Target, a bacterial DUF1643 domain-containing protein: MARAEELRALEPASGAVISDCGLYRYRLWRRWGAGPTCVFIMLNPSTADAKQDDPTIRRCIGFAKREGCGGLVVANLFAYRATSPKDMKAASDPVGPKNDEHLRWCADLATGPVIAGWGTHGSFMGRAAVVRRMLSGRISHLGLTAAGEPRHPLYLKGDAILRALAAEKEGESDAP

Starting design, a minibinder of 79 residues: QLSDEEKDEYFSQALLYAMREFKENGKDKLKGFDFSKINLELYDLDEVDDEELSEEELEEIMKELKKNFNPEEFIKKNQ

Here is the predicted structure of the unmutated complex.
Amino acid sequence: MARAEELRALEPASGAVISDCGLYRYRLWRRWGAGPTCVFIMLNPSTADAKQDDPTIRRCIGFAKREGCGGLVVANLFAYRATSPKDMKAASDPVGPKNDEHLRWCADLATGPVIAGWGTHGSFMGRAAVVRRMLSGRISHLGLTAAGEPRHPLYLKGDAILRALAAEKEGESDAP
Amino acid sequence: QLSDEEKDEYFSQALLYAMREFKENGKDKLKGFDFSKINLELYDLDEVDDEELSEEELEEIMKELKKNFNPEEFIKKNQ
């Protein structure tokens, strides 16, 4: 993706792409400098958490700054806006009709790392596995749960080490 | 003096500690909790289990943290 197109995608410095029906948030972004664009792929957007002091967004910005980035885009496994995984799982289409397109676009947009932080609920509907394969070779993580899911950034120390996210979880399907 | 980024890191450490205390000892432990009394030497913040708190549980922790966490006091007592 051209640099000019990347920068235009983060104008104004704070914003989001929300579906016309209001049920889905496909992207959220923040820009604070001229450096690369970091992408975080999370579980799903919250309906209650649009404020400046959202601890998850603040944490993602902190990791993005640590990696030398000047912008952040947040994308999701499931674009459906919900305050709980239970409510998200109850939606008729929790992924959202345009979410795969936005995920691929965000990966192409990134000039910094693409970091997964979707947590233990990411395995719902096999969704984490789909996204790991769709973006194979493009995703990193800052720590894994025992089940091999990338850990949510609120549960990470600031010195967590960035590592490649494999296309398949360890211990799934085949013996090494 | 600490930068805004360093203050955010101390906030994140306090939150991580509070989430651990909530899981181990329940929500009553955090009511009126003085976060400036956290003894970082007693806790290994690297030791984080896989079970995530619900958004309702996290919001309760955030309410207590916003009421009781003073970054300047926390830094002063832990330096």

The site has a helical part, with Arg58, Arg59 and Lys65 of the target, and a neighbouring loop that includes Arg151, Leu154, Tyr155, Lys157 and Gly158. It thus offers positive charge around a hydrophobic patch. From the binder's first helix, Glu5, Asp8 and Glu9 pair with Lys65, Arg58 and Arg59 respectively, while Leu16 and Met19 cover the patch. An acidic binder loop meets Arg151 and Lys157, and the second helix reaches toward the target's Pro55, Thr83 and Ser84.

Nothing here rests on a binding experiment: every structure and every effect is a prediction. Each mutant is built on and compared with the working design, meaning the best design up to that point, which at first is the starting sequence.

The first mutant carries N70D. The binder's Asn70 lies in a loop and has no lasting contact with the target. The predicted effect is negative, and the mutant cannot be placed on the target with confidence. The contacts do not explain this, and the edit is set aside.

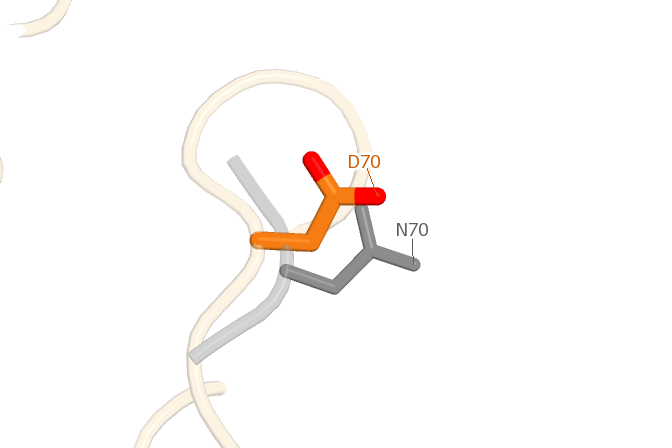
The N70D edit, with the old side chain in gray and the new one in orange; target residues are blue in these close-ups, but none is near enough to appear here. Dashes in these pictures mark polar contacts in a single prediction; the discussion ignores those that don't recur across predictions.

D46R and E55L come together. In the binder's loop, Asp46 lies against the target's Lys157 and forms a salt bridge with it, while Glu55 in the second helix rests on the target's Thr83 and hydrogen-bonds to the backbone of Ser84. This mutant is expected to be a much weaker binder, with no dependable binding arrangement. Arginine could repel Lys157, and leucine's side chain cannot hydrogen-bond, but the two effects cannot be separated. Neither edit is kept.

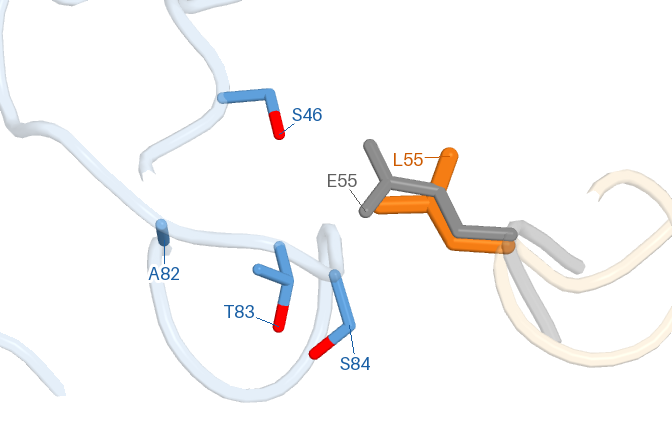
E55L, with the mutant overlaid on the earlier design's pose, near the target's Ser46, Ala82, Thr83 and Ser84.

S12E changes a small residue in the binder's first helix that sits against the target's Arg59 and hydrogen-bonds to it. The mutant is predicted to bind far more weakly, and its position on the target becomes uncertain. Although an acid next to an arginine looks attractive, glutamate is probably too long for this spot, and it adds charge beside Glu9, which already pairs with Arg59. Ser12 stays.

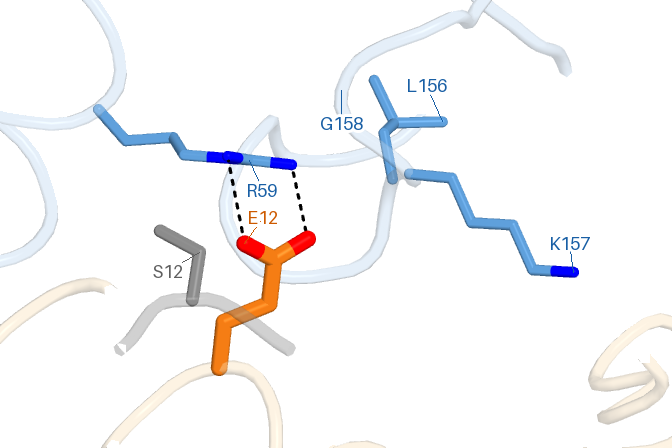
S12E beside the target's Arg59, Leu156, Lys157 and Gly158.

E9T replaces that neighbouring glutamate. The binder's Glu9 links the two parts of the site, with a salt bridge to the target's Arg59 and a hydrogen bond to the backbone of Gly158. The predicted effect is strongly negative, and no reliable complex emerges. Threonine has no charge to offer the arginine, which is the likely reason, and it is also less suited to a helix.

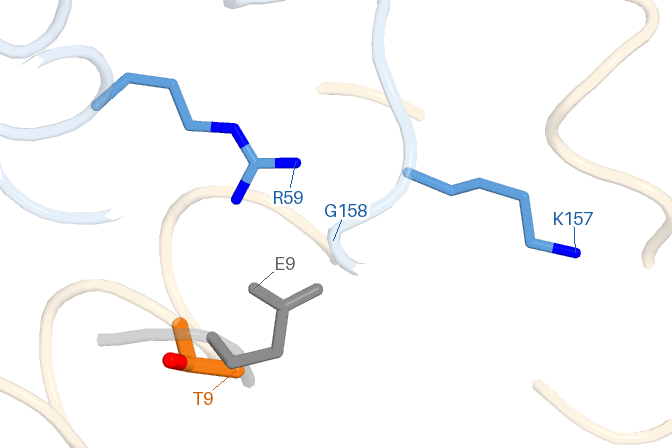
E9T with the target's Arg59, Lys157 and Gly158.

Another mutant combines K23N and E52N. The binder's Lys23, in the first helix, makes no regular target contact, and its loop residue Glu52 only grazes the target's Gly119, His152 and Tyr155. The pair is expected to make a much weaker binder, whose placement is unresolved. Such light contacts do not account for so large a loss. An effect on the binder's own helix or loop shape is possible, but neither edit can be singled out, and both are dropped.

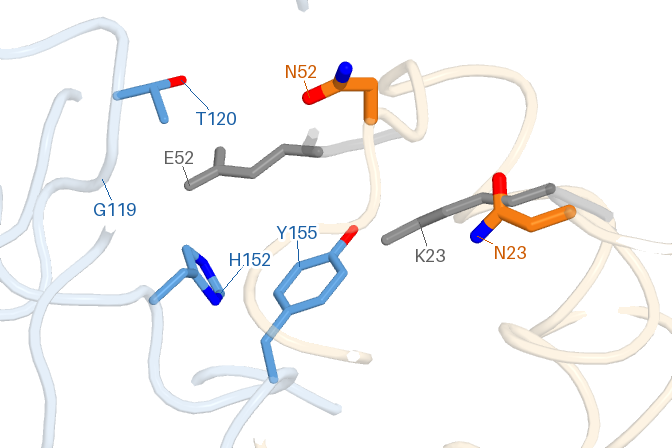
The E52N and K23N mutant superposed on the earlier design's pose, with the target's Gly119, Thr120, His152 and Tyr155.

E57A removes an acid from the binder's second helix, at a position that does not engage the target. Predicted binding is essentially unchanged. Alanine makes no steady contact either, and it suits a helix, which may be why it is tolerated. Elsewhere, the binder's Phe11 comes to rest on the target's Arg58, and the salt bridge between Asp46 and the target's Lys157 disappears. The working design keeps Glu57.

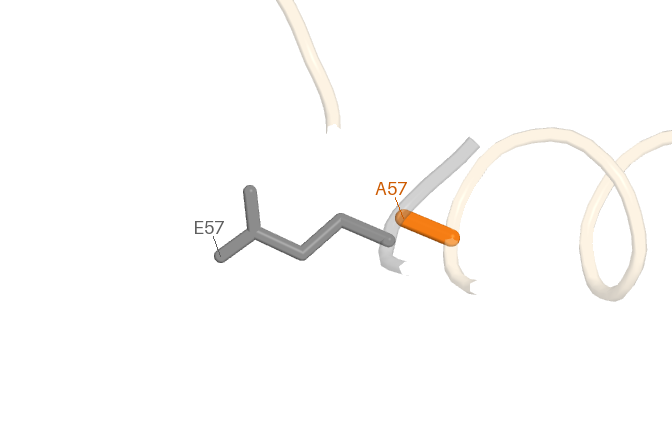
E57A, with no target residue close enough to be drawn.

E9R returns to the binder glutamate that holds the target's Arg59 and the Gly158 backbone. The mutant is predicted to bind much more weakly and finds no convincing position. A long, positive side chain facing Arg59 presumably turns attraction into repulsion. Together with the threonine result, this points to a need for negative charge at position 9.

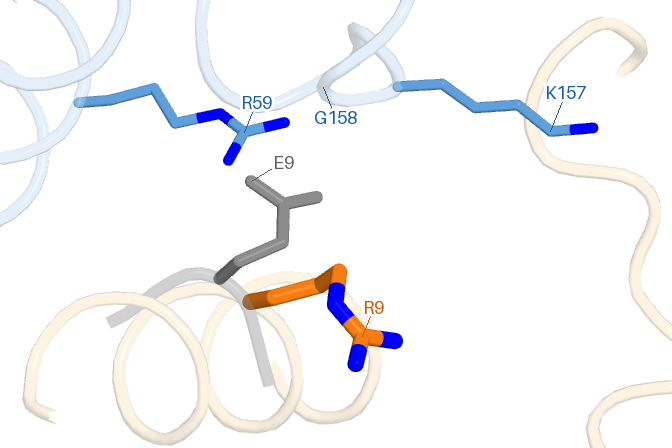
E9R facing the target's Arg59, Lys157 and Gly158.

L58F enlarges a residue in the binder's second helix that just brushes the target's Leu154. The predicted effect is negative. The phenylalanine does pack against Leu154, so closer hydrophobic contact is not enough to improve the design. The ring may be awkward to accommodate among its neighbours, though the contacts show no clear cause. Leu58 is retained.

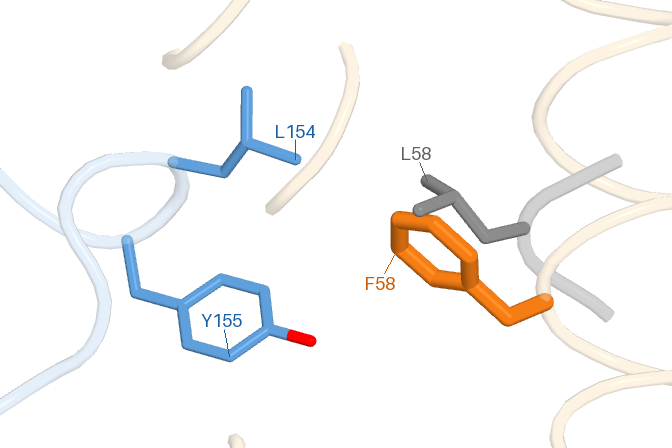
L58F next to the target's Leu154 and Tyr155.

E55F is a single edit at the binder glutamate that lies on the target's Thr83 and hydrogen-bonds to the Ser84 backbone. The mutant is expected to be a weaker binder, and its docking is uncertain. A bulky, nonpolar ring cannot replace the hydrogen bond and probably suits this polar edge of the site poorly.

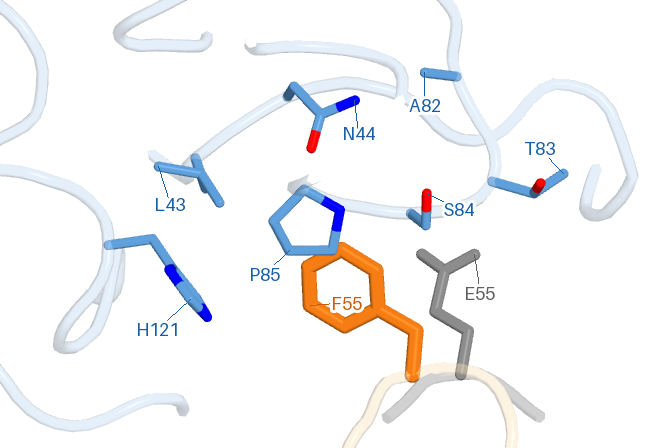
E55F, with the mutant overlaid on the earlier design's pose, among target residues including Thr83, Ser84, Pro85 and His121.

E55K puts a positive charge in place of the same glutamate, again beside the target's Thr83 and Ser84. This mutant is predicted to bind more weakly, with no well-defined complex. Lysine is polar and flexible, so polarity alone seems insufficient. What it shares with phenylalanine is the lack of an acidic group that can accept a hydrogen bond. The working design is still the starting sequence.

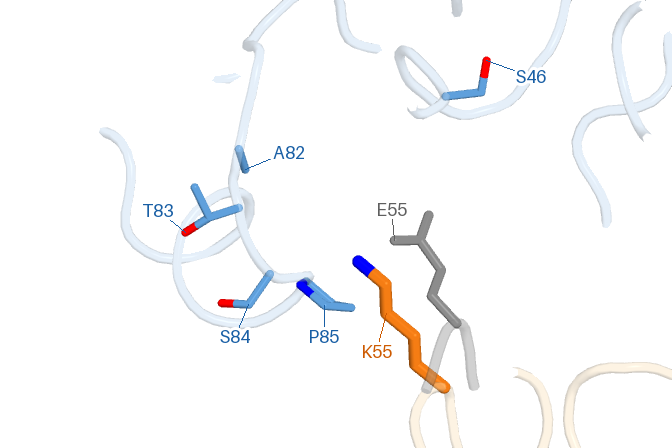
E55K near the target's Ser46, Ala82, Thr83, Ser84 and Pro85.

E9D and N70D are made together. The binder's Glu9 bonds to the target's Arg59 and the Gly158 backbone, whereas Asn70 has no steady partner on the target. The mutant is predicted to bind more tightly and becomes the working design, with both edits carried forward. Asp9 preserves the salt bridge and the hydrogen bond on a shorter side chain, and Asp70 stays out of contact. The binder also shifts on the target. Its Gln13 now packs against Lys157, its Leu15 against Tyr155, and its Asp49 hydrogen-bonds to the Ala146 backbone, while its Glu55 leaves Thr83. The shorter acid may seat the helix more favorably. Since N70D alone is unfavorable, E9D is the more plausible contributor, but it is never tested by itself.

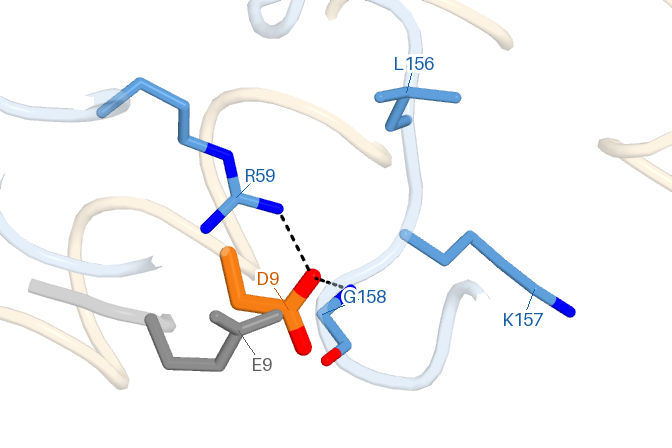
E9D with the target's Arg59, Leu156, Lys157 and Gly158.

L16Y alters the binder leucine that packs against the target's Tyr155 from the first helix. The predicted effect is strongly negative, and the mutant has no trustworthy placement. Two aromatic rings can pack well together, but here the larger, more rigid side chain probably does not fit the space that leucine fills. Leu16 remains.

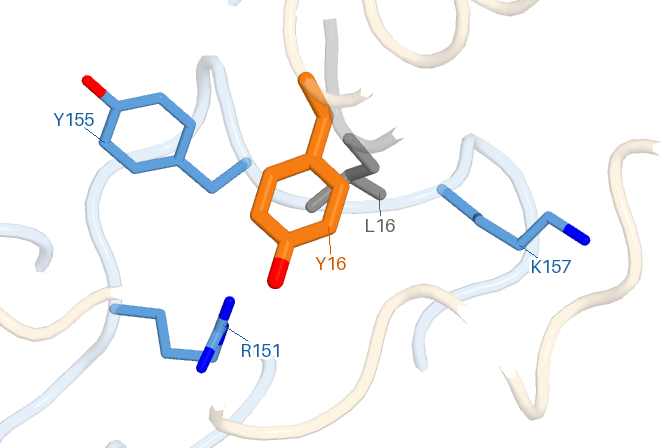
L16Y beside the target's Arg151, Tyr155 and Lys157.

E64Q neutralizes a glutamate in the binder's second helix that has no persistent target contact. The mutant is expected to be a stronger binder, and the edit joins the working design. Gln64 does not engage the target either. Elsewhere, the binder's Lys66 settles against the target's Pro55, and its Asp46 comes close to the target's Asp159, a like charge. These changes offer no clear explanation, and the benefit is presumably indirect, perhaps through the charge balance of the helix.

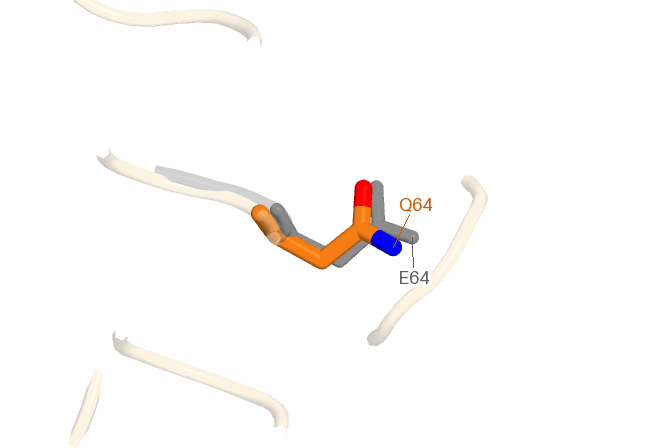
E64Q, which has no target residue near enough to show.

The next mutant pairs L16Y with D46Q. The binder's Leu16 rests on the target's Tyr155, and its Asp46 forms a salt bridge with Lys157 while lying near Asp159. It is predicted to bind far more weakly, and its arrangement on the target is unresolved. Glutamine would remove both the attraction to Lys157 and the repulsion from Asp159. However, L16Y already causes a large predicted loss alone, so little can be learned about position 46. Both edits are discarded.

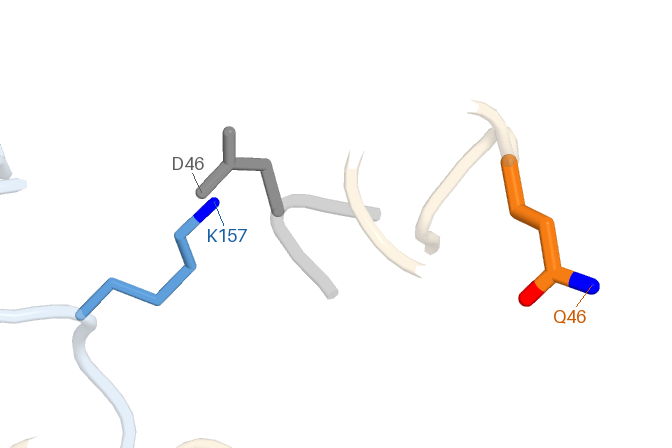
D46Q near the target's Lys157, with the mutant superposed on the earlier design's pose.

D9P replaces the binder aspartate that packs against the target's Arg59, pairs with its charge and hydrogen-bonds to the Gly158 backbone. A much weaker binder is expected, and no credible complex results. Like threonine and arginine, proline lacks the acidic group. It also has no backbone NH and is likely to distort the first helix. Asp9 stays.

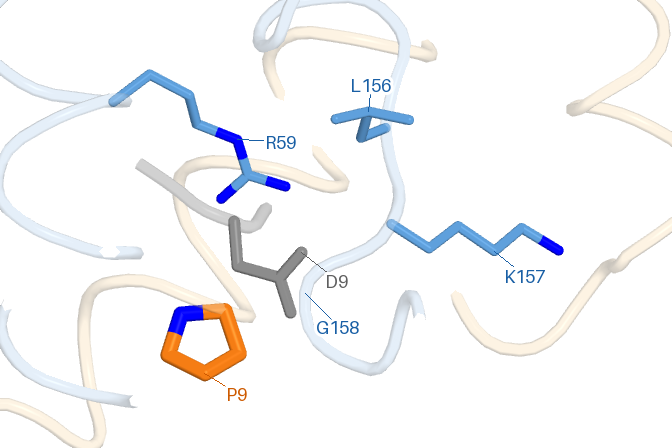
D9P with the target's Arg59, Leu156, Lys157 and Gly158.

D50E lengthens an acid in the binder's loop. In the working design, Asp50 packs against the target's Tyr155 but no longer has the salt bridge to Arg151 seen at the start. The predicted effect is positive, and the edit is adopted. Glu50 keeps the Tyr155 contact, packs against Thr145, restores the salt bridge to Arg151 and hydrogen-bonds to the backbone of His152, although the binder's Lys66 loses touch with the target's Pro55. The extra methylene probably gives the carboxylate the reach it needs now that the binder has shifted.

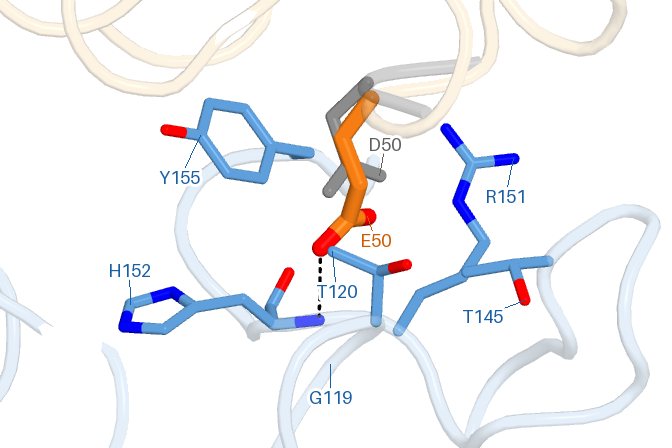
D50E among the target's Gly119, Thr120, Thr145, Arg151, His152 and Tyr155.

L16N puts a small polar residue in place of the binder leucine lying on the target's Tyr155. This mutant is predicted to bind much more weakly. Asn16 hydrogen-bonds to the Tyr155 backbone, but the leucine's packing is gone. The binder's Leu58 also loses contact with Tyr155, and its Asp46 parts from Lys157 and Asp159. A hydrogen bond seems a poor trade for hydrophobic cover here. Taken with the tyrosine result, this suggests that position 16 needs both leucine's size and its nonpolar character, and the edit is not kept.

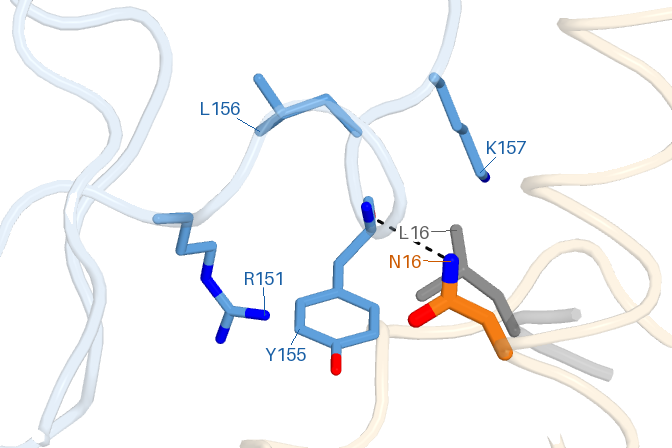
L16N beside the target's Arg151, Tyr155, Leu156 and Lys157.

E55D shortens the binder glutamate that, in the working design, now rests on the target's Pro85. The predicted effect is neutral. Asp55 instead packs against the target's His121 and hydrogen-bonds to it. Keeping the acid apparently lets this position find another partner, in contrast to phenylalanine and lysine in the starting design. The working design keeps Glu55.

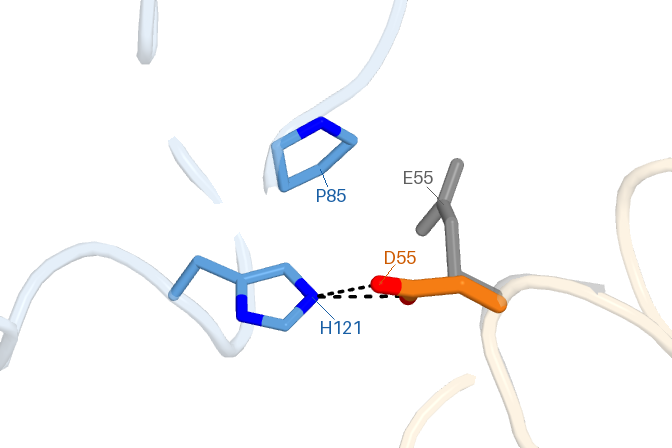
E55D with the target's Pro85 and His121.

The best design overall carries E9D, D50E, E64Q and N70D. It is predicted to bind much more tightly than the starting design, and its modelled interface is a confident one.

Final sequence: QLSDEEKDDYFSQALLYAMREFKENGKDKLKGFDFSKINLELYDLDEVDEEELSEEELEEIMKQLKKNFDPEEFIKKNQ

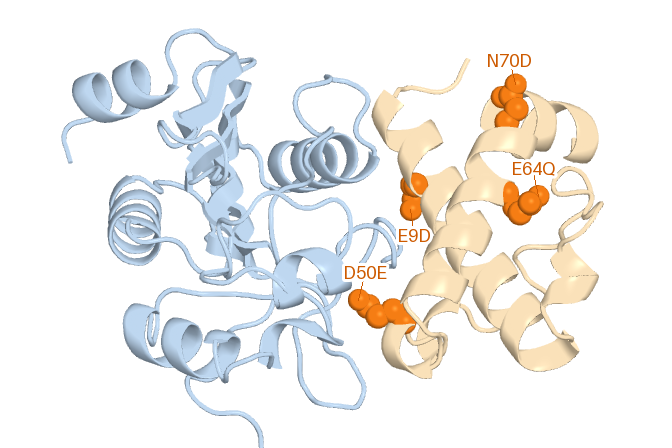
The whole final complex, with the target in pale blue, the binder in pale orange and the side chains that differ from the start as orange spheres.

The predictions favor a binder that meets this target's basic residues with acids of the right length and covers its hydrophobic patch with aliphatic side chains. On the first helix, Glu5 and Asp8 pair with the target's Lys65 and Arg58, though neither is varied here. Position 9 needs an acid to link Arg59 with the Gly158 backbone, and the best design uses aspartate. Position 12 favors a small polar residue, with serine hydrogen-bonding to Arg59 and the Leu154 backbone. The binder's Leu15, Leu16, Met19 and Leu58 gather around the target's Tyr155, and Leu16 is sensitive to both a larger and a more polar replacement.

In the binder's loop, position 50 favors glutamate, which reaches the target's Arg151 and His152. Around it, Val48 hydrogen-bonds through its backbone to Arg151, and Asp49 and Glu51 engage the target's stretch from Thr145 to Ala147, with Glu51 also bonding to Thr120. Asp46 pairs with the target's Lys157, but its importance is not isolated. Position 55 accepts either acid, and glutamine is favored over glutamate at position 64, away from the interface.

The predictions argue against losing or reversing the acid at binder position 9, glutamate at 12, tyrosine or asparagine at 16, phenylalanine or lysine at 55, and phenylalanine at 58. They also advise care with positions that do not touch the target, since edits there can move predicted binding in either direction.